User: How can a small protein grip a surface where exposed aromatic rings sit among charged side chains, so that covering the rings risks burying a charge without a partner? The target is a YkgJ family cysteine cluster protein from Aminobacteriaceae, and the binder is a 68-residue minibinder.

Target: MTPAHEALPWWSEGLRFGCFGCGRCCRWGPGAVFFSEEEGRAVVEFLGIDPSDFKRRFVTMRWGSPSFAERSNGHCVFYDAGSARCLIYAVRPEQCRSFPFWPELLQSRAAWDAEARRCPGMNEGPLRSAAEIEEWTRSARNWLAAREGGR

Starting binder: MRRFYLTRLYKRIDGTLEFMPGANPEEYDFERALSEARKVEYFPEYNFYAIQFKRDGNEYVAVYYEEQ

Predicted structure:
């Protein structure tokens, strides 16, 4: 819920979001997916593969950092077009798991609408209440805090 | 004037960029990041800027949306 008696957030009546299972969050050029070492280990364990195979098959470098590889059509390597699903949904990195309810995207309608141009599930699907959205933003902040003071 | 909104922030930790949700936008505003930039990339399809900068010994990449 909104804190105190200050002005309600612009999303106080909730926001619509539904994942179409389309993998579009995995196809956005400047939106490369980054993952921590711990997140990468979780993916390796989930897939049951050798870490060197993970690096070779599923990782590329973006801005000098490992990120998930992209296919020639721009899809994330973990998007399976045949099933229209993310192959690692259960262990997807925080960036993907909390999308689109990042505190940054919620800062203004302009920020939200800009991202919605990239994600067809934003402003579509079921209404997510303000309380639900606040839980997502709290979860994101808790994840960051657990990463040892947000270095 | 033009407005810029931080859409995501990454911090390099042990060579790997890590997602930093909920960073204070005033601390990572566009003009300050630009003044410390080592590299700036523009993505015209979405009007996004990616700024790579260094601050207090840490490396960051911030992605901003420019509202027209």
């Amino acid at each position: 819920m909104t804190p105190a008696h200050e002005a309600l957030p612009w999303w106080s009546e909730g926001l619509r979001f539904g994942c179409f299972g389309c993998g579009r969050c995995c196809r956005w050029g400047p939106g490369a997916v980054f993952f921590s070492e711990e997140e990468g280990r979780a993916v390796v364990e989930f897939l049951g593969i050798d870490p060197s195979d993970f690096k070779r098959r599923f990782v590329t470098m973006r801005w000098g950092s490992p990120s998930f590889a992209e296919r020639s059509n721009g899809h994330c390597v973990f998007y399976d077009a045949g099933s229209a699903r993310c192959l690692i949904y259960a262990v997807r990195p925080e960036q993907c798991r909390s999308f689109p309810f990042w505190p940054e995207l919620l800062q203004s309608r302009a920020a939200w609408d800009a991202e919605a141009r990239r994600c067809p599930g934003m402003n579509e699907g079921p209404l997510r209440s303000a309380a639900e959205i606040e839980e997502w933003t709290r979860s994101a902040r808790n994840w960051l805090a657990a990463r040892e003071g947000g270095r | 004037m033009r407005r810029f909104y931080l859409t995501r922030l990454y911090k390099r930790i042990d060579g790997t960029l890590e997602f930093m949700p909920g960073a204070n936008p005033e601390e990572y505003d566009f003009e300050r990041a630009l003044s410390e930039a080592r590299k700036v990339e523009y993505f015209p399809e979405y009007n996004f800027y990616a700024i790579q900068f260094k601050r207090d010994g840490n490396e960051y990449v911030a992605v901003y949306y420019e509202e027209q």

Model: It needs nonpolar side chains that fit the rings, with polar partners around them. All structures and binding outcomes here are computed, not measured. Each variant is compared with the template, the best design so far, and mutations always refer to the binder.

User: Can E18S/Y46F/F48W/Y60Q be regarded as beneficial for engaging the target?

Model: No, it is predicted to be very detrimental. In the template, Glu18 forms a salt bridge with target Arg147, while Tyr46 and Phe48 lie against target Arg118. Serine drops the charge and tryptophan adds bulk, but the variant has no reliable pose to show which matters. The starting design remains the template.

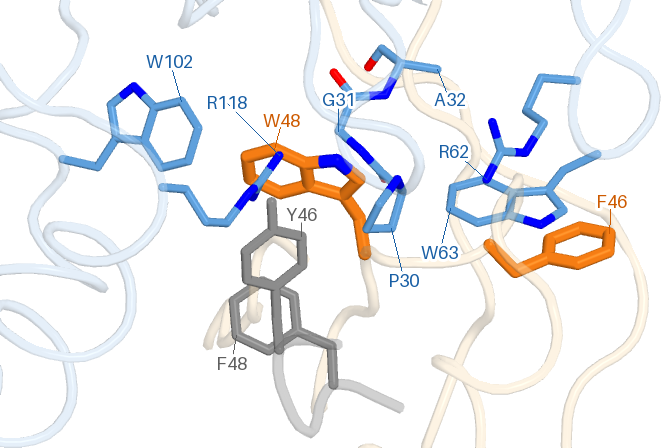
Y46F and F48W near target Pro30 and Arg118, with old side chains gray, new ones orange and target residues blue. Here and below, any dashes link polar atoms that lie close in one sampled model; some don't hold up in repeat predictions, and the text doesn't count them.

User: What does R12K/E18K/E41Q/F43G do to affinity?

Model: It sharply reduces predicted affinity. Binder Arg12 hydrogen-bonds to the backbone of target Trp63 and Gly64, and binder Glu41 also bonds to that tryptophan. Both change, while Lys18 may repel target Arg147 and Gly43 has no ring to cover target Pro30.

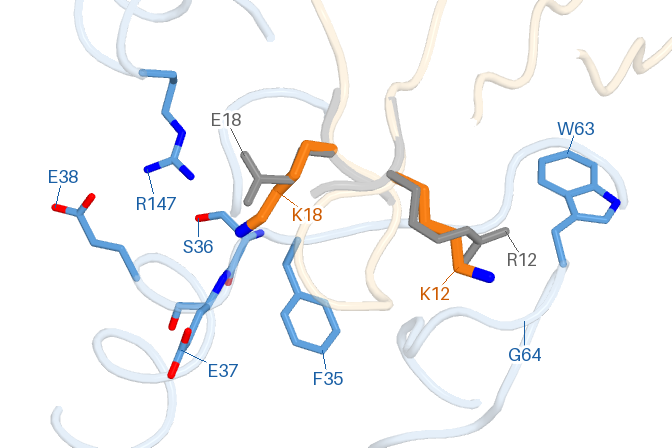
E18K and R12K near target Trp63, Gly64 and Arg147.

User: Suppose L17F/M20I/E45Q/F48L were introduced. What would happen to binding?

Model: It would probably weaken greatly, as the model finds no dependable placement. Binder Leu17, on the second strand, nestles among target Phe34, Trp63 and Ser65, where a ring may not fit. Branched Ile20 might also miss methionine's contact with target Leu144.

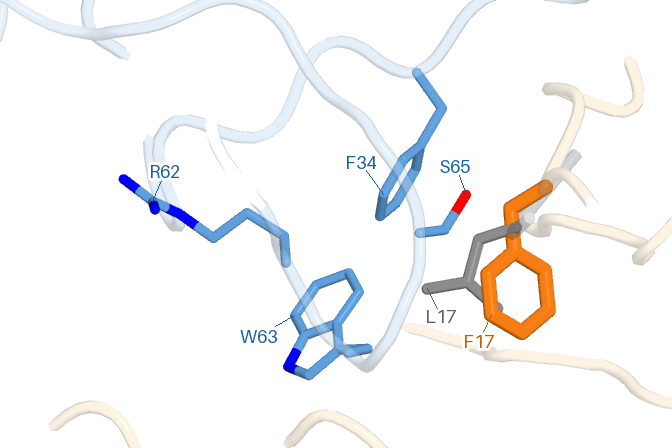
L17F beside target Phe34, Trp63 and Ser65.

User: Would Y5V/F43Y/V63S/E67G make the binder worse or better?

Model: Much worse, by prediction. Tyr5, on the binder's first strand, covers target Gln107, Ala110 and Ala111, and valine offers less surface. Binder Val63 and Glu67 only graze the target, though serine could destabilize the strand holding position 63.

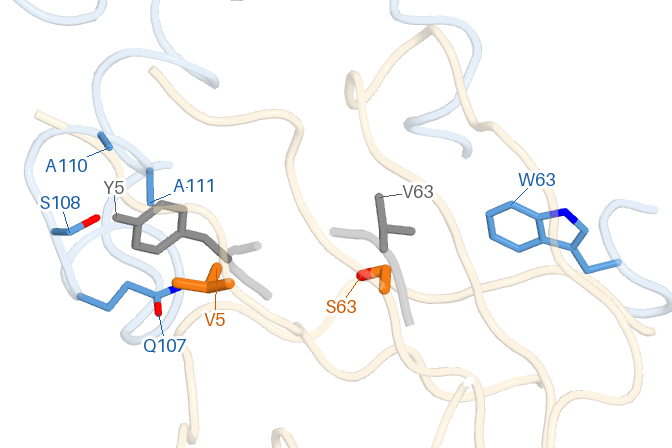
Y5V and V63S near target Trp63, Gln107, Ala110 and Ala111.

User: Is T7F/E18D/P21M/V61I beneficial?

Model: No, the prediction is strongly unfavorable. The binder's loop residue Pro21 rests on target Ala140 and Trp143, and methionine gives up its rigid ring. Phe7 could also crowd target Leu105, which the smaller threonine already touches.

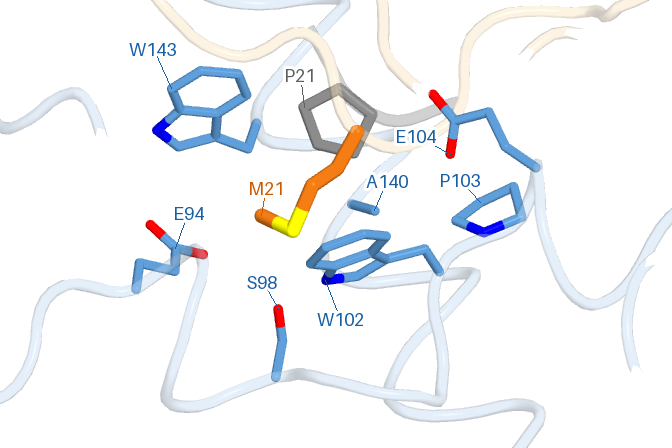
P21M near target Ala140 and Trp143.

User: How does T7S/Y65K affect affinity?

Model: It lowers expected affinity markedly. Binder Thr7 contacts target Leu105, and binder Tyr65 contacts target Ala114. Both replacements give up nonpolar surface, but with no trustworthy pose, those contacts cannot establish the cause.

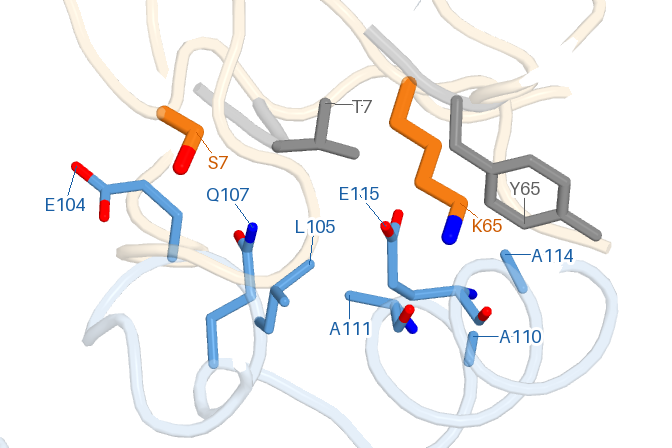
Y65K and T7S near target Leu105, Ala114 and Glu115.

User: What would happen to binding with Y5R/T16M/R38V/V61I?

Model: It is predicted to weaken severely. Arg5 brings a charge to the target's Ala110 and Ala111, perhaps a poor match, and Ile61 enlarges a side chain already against target Trp63. Binder Thr16 only brushes the target and Arg38 has no lasting contact, so their roles are unclear.

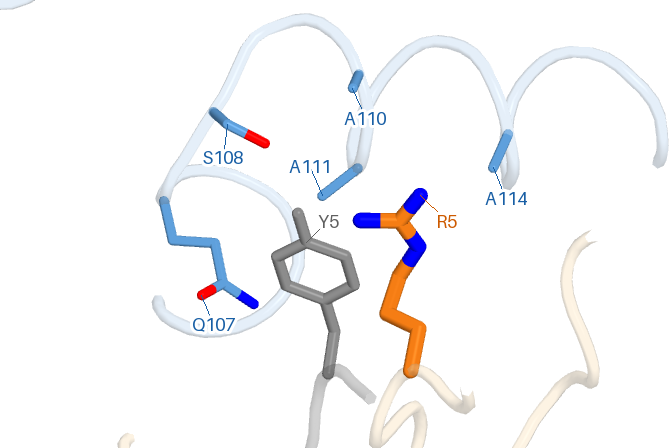
Y5R beside target Gln107, Ala110 and Ala111.

User: Is the binder worse or better with G22I/P25H/F43W/Y60W?

Model: Far worse in the model. Binder Gly22 hydrogen-bonds through its backbone to target Glu104, and a branched residue may distort that loop. Trp43 also puts a larger ring where phenylalanine meets target Pro30.

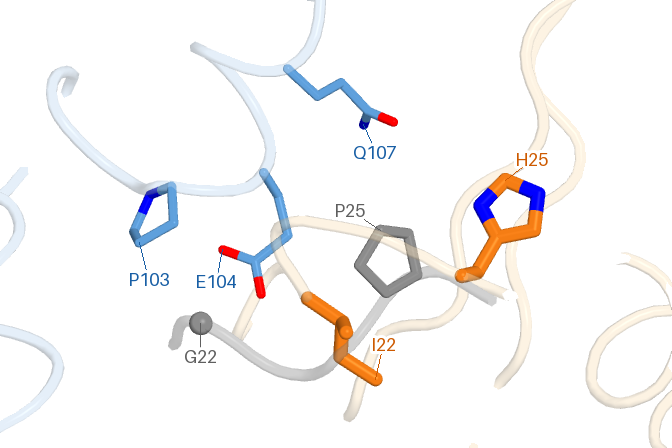
P25H and G22I near target Pro103, Glu104 and Gln107.

User: Does A23G/F43Y help engage the target?

Model: No, it is predicted to hurt badly. Binder Ala23 also makes a backbone hydrogen bond to target Glu104, and glycine may loosen the loop. Tyr43 adds a hydroxyl near target Pro30 that may lack room or a partner. Either could be responsible.

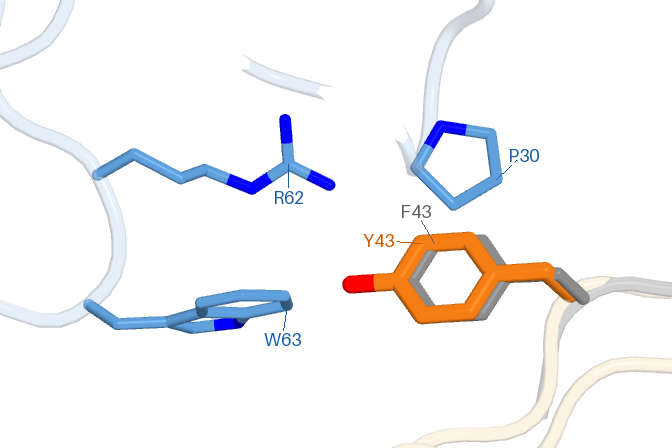
F43Y near target Pro30, Arg62 and Trp63.

User: What does L6K/I13L/F19W/Y60V do to affinity?

Model: Computed affinity falls steeply. Binder Phe19 sits against target Gln95 and Trp102, where tryptophan may be too large. Binder Leu6 leans on target Glu104, and although lysine could in principle pair with that acid, no credible complex emerges.

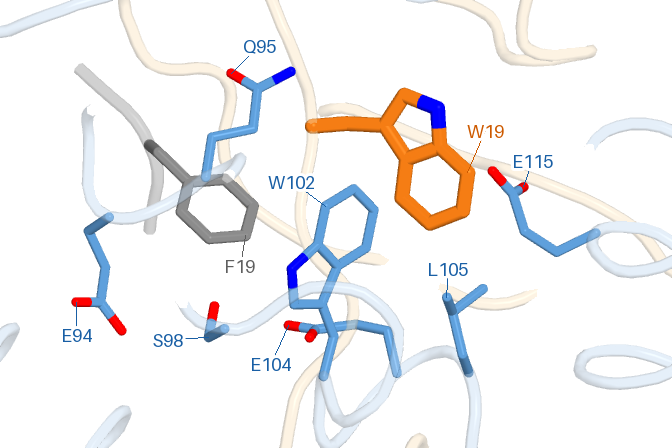
F19W among target Glu94, Gln95 and Trp102.

User: Suppose the binder carried L6Q/G15H/A23G/E45Y. How would it bind?

Model: Much more weakly, the predictions suggest. Gln6 and Gly23 alter residues that both meet target Glu104, which might unsettle that edge. His15 adds bulk where the binder's glycine skims target Gly64 and Ser65. The template is still the starting design.

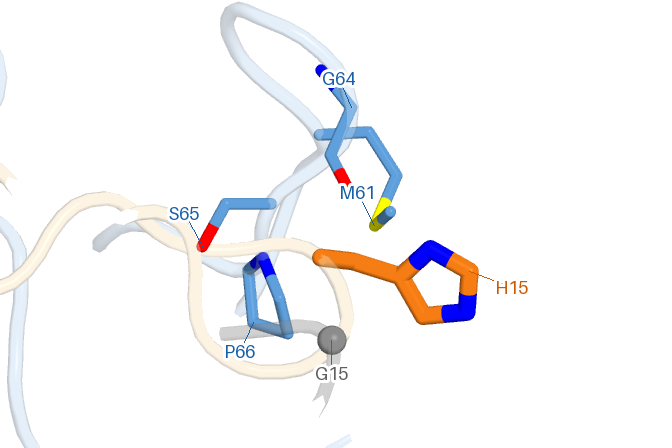
G15H near target Gly64, Ser65 and Pro66.

User: Would T7S/E18Q/A23V/N47R make it worse or better?

Model: Better, by prediction, and this becomes the template. Val23 keeps the backbone bond to target Glu104 and adds packing on target Leu144, a plausible nonpolar gain. Ser7 touches target Leu105 only lightly, Gln18 gives up the salt bridge to target Arg147, and Arg47 makes no steady contact. That bridge therefore seems dispensable.

Elsewhere, binder Ile13 now meets target Arg147, Phe19 gains a backbone bond to target Trp143, and Tyr65 reaches target Arg118. No single mutation can take the credit.

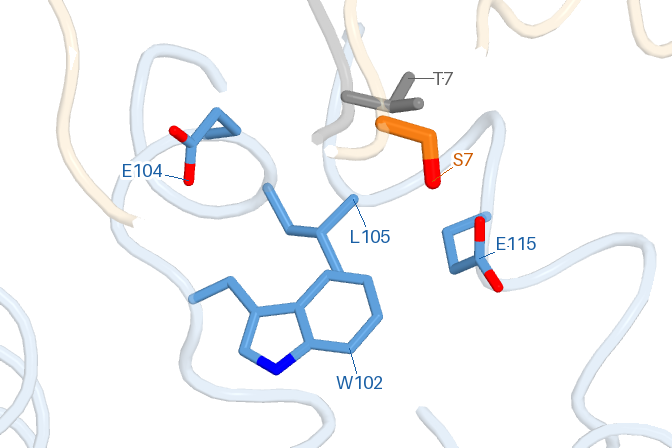
T7S near target Trp102, Glu104, Leu105 and Glu115.

User: Can Y5F/T16M/Y46E/F48A be considered beneficial?

Model: Yes, it is predicted to help, and it is carried forward. Where threonine only brushed the target, Met16 lies across its Phe35, Ser36, Glu37 and Pro66, suiting a long, flexible side chain. T16M also appears in an earlier losing variant, so its companions seem to matter.

Phe5 keeps tyrosine's contacts with target Ala110 and Ala111. Glu46 loses target Trp28, keeps Gly29 and Pro30, and adds a backbone hydrogen bond to Arg118. Ala48 still touches target Pro30, suggesting that a ring is unnecessary there.

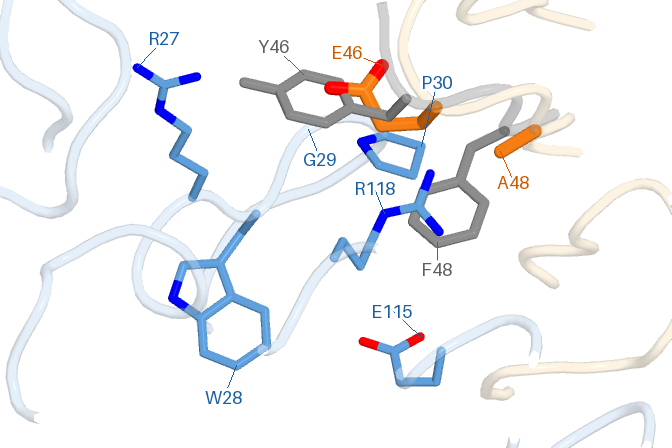
Y46E and F48A near target Gly29, Pro30 and Arg118.

User: How does Y10E/K11E/E46K/V61R change affinity?

Model: It cuts predicted affinity drastically, so the template stands. Binder Tyr10 packs against target Phe34, Trp63 and Gln95 and hydrogen-bonds to the last. Glu10 and Arg61 would both put charges against target Trp63, probably at a cost in lost hydration, while Lys46 could repel target Arg118.

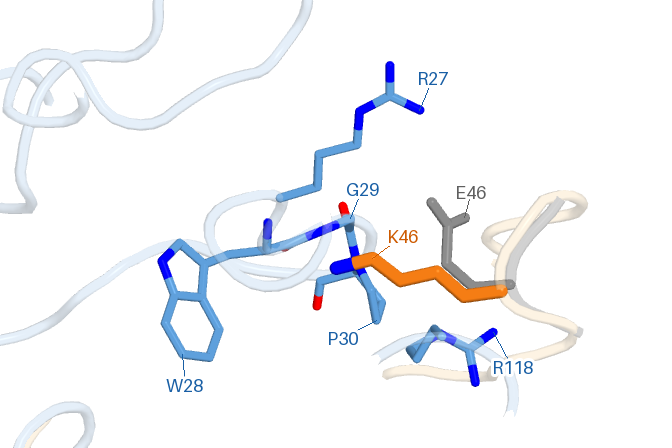
E46K near target Gly29, Pro30 and Arg118.

User: What if D14N/Y65K were introduced?

Model: Binding would likely improve, and this variant becomes the template. Lys65 trades tyrosine's packing on target Arg118 for a salt bridge with target Glu115, though it sits near that arginine's like charge. Binder Glu46 now pairs with Arg118, perhaps offsetting the repulsion. Binder Phe5 shifts from target Ala110 toward Gln107, and binder Arg47 nears target Arg117.

Position 14 makes no steady contact before or after, so lysine is the likelier contributor, though it is not isolated. T7S/Y65K fares badly in the starting design, yet both are now present, so their effect appears to depend on context.

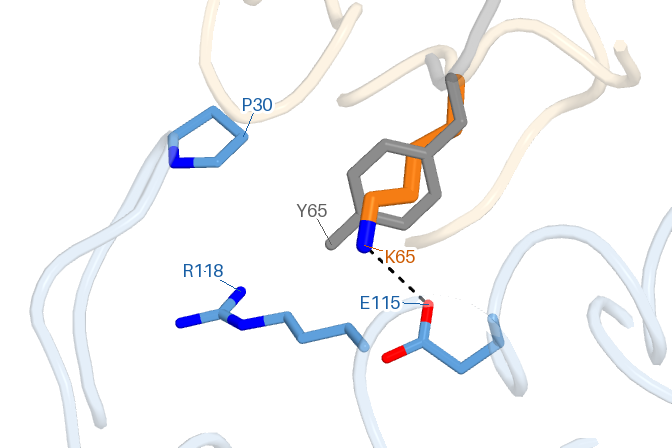
Y65K near target Pro30, Glu115 and Arg118.

User: Would L6Q/Y10F/K11E/E67K leave the binder worse or better?

Model: Much worse, with no convincing predicted pose, so it is dropped. Phe10 lacks the hydroxyl that presumably bonds to target Gln95. Gln6 replaces the leucine against target Glu104, and Lys67 reverses a charge beside target Ala110. Binder Lys11 has no lasting contact to explain an effect.

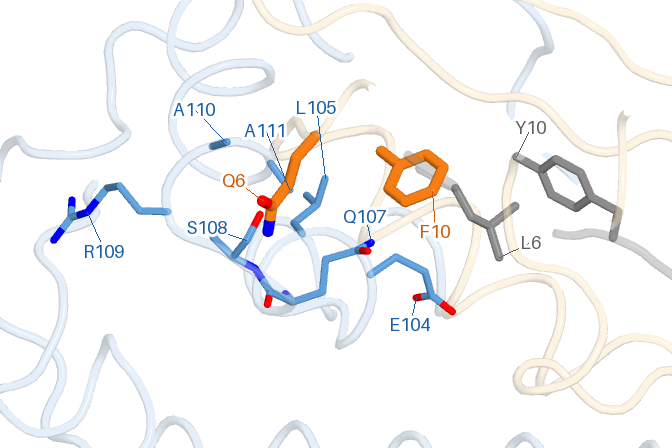
Y10F and L6Q, with target Glu104, Leu105 and Gln107 among the residues drawn.

User: Which design is best overall?

Model: The one combining T7S/E18Q/A23V/N47R, Y5F/T16M/Y46E/F48A and D14N/Y65K. It is predicted to bind far better than the start, with a confidently modelled interface.

Final binder: MRRFFLSRLYKRINGMLQFMPGVNPEEYDFERALSEARKVEYFPEERAYAIQFKRDGNEYVAVYKEEQ

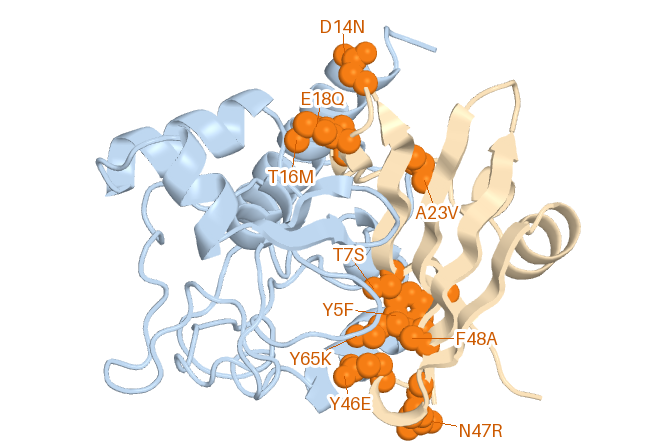
The whole final complex, with the target pale blue, the binder pale orange and side chains that differ from the start as orange spheres.

User: What does this target want from a binder?

Model: The predictions favor a nonpolar core with polar anchors. Binder Tyr10 and Leu17 cover target Phe34 and Trp63, Phe19 meets target Trp102, and Pro21 meets target Trp143. Binder Arg12 and Glu41 supply hydrogen bonds around target Trp63, while Leu6, Gly22 and Val23 make backbone bonds to target Gln107 or Glu104.

Around that core, they favor an aromatic ring at binder position 5, phenylalanine at 43, a long nonpolar side chain at 16, valine at 23 and a small residue at 48. An acid at 46 and lysine at 65 complement target Arg118 and Glu115.

They disfavor variants that put charges against target Trp63, enlarge binder Leu17 or Phe19, replace Leu6 with a polar residue, or disturb the loop at Pro21 and Gly22. Since every variant changes several residues together, these preferences remain inferences.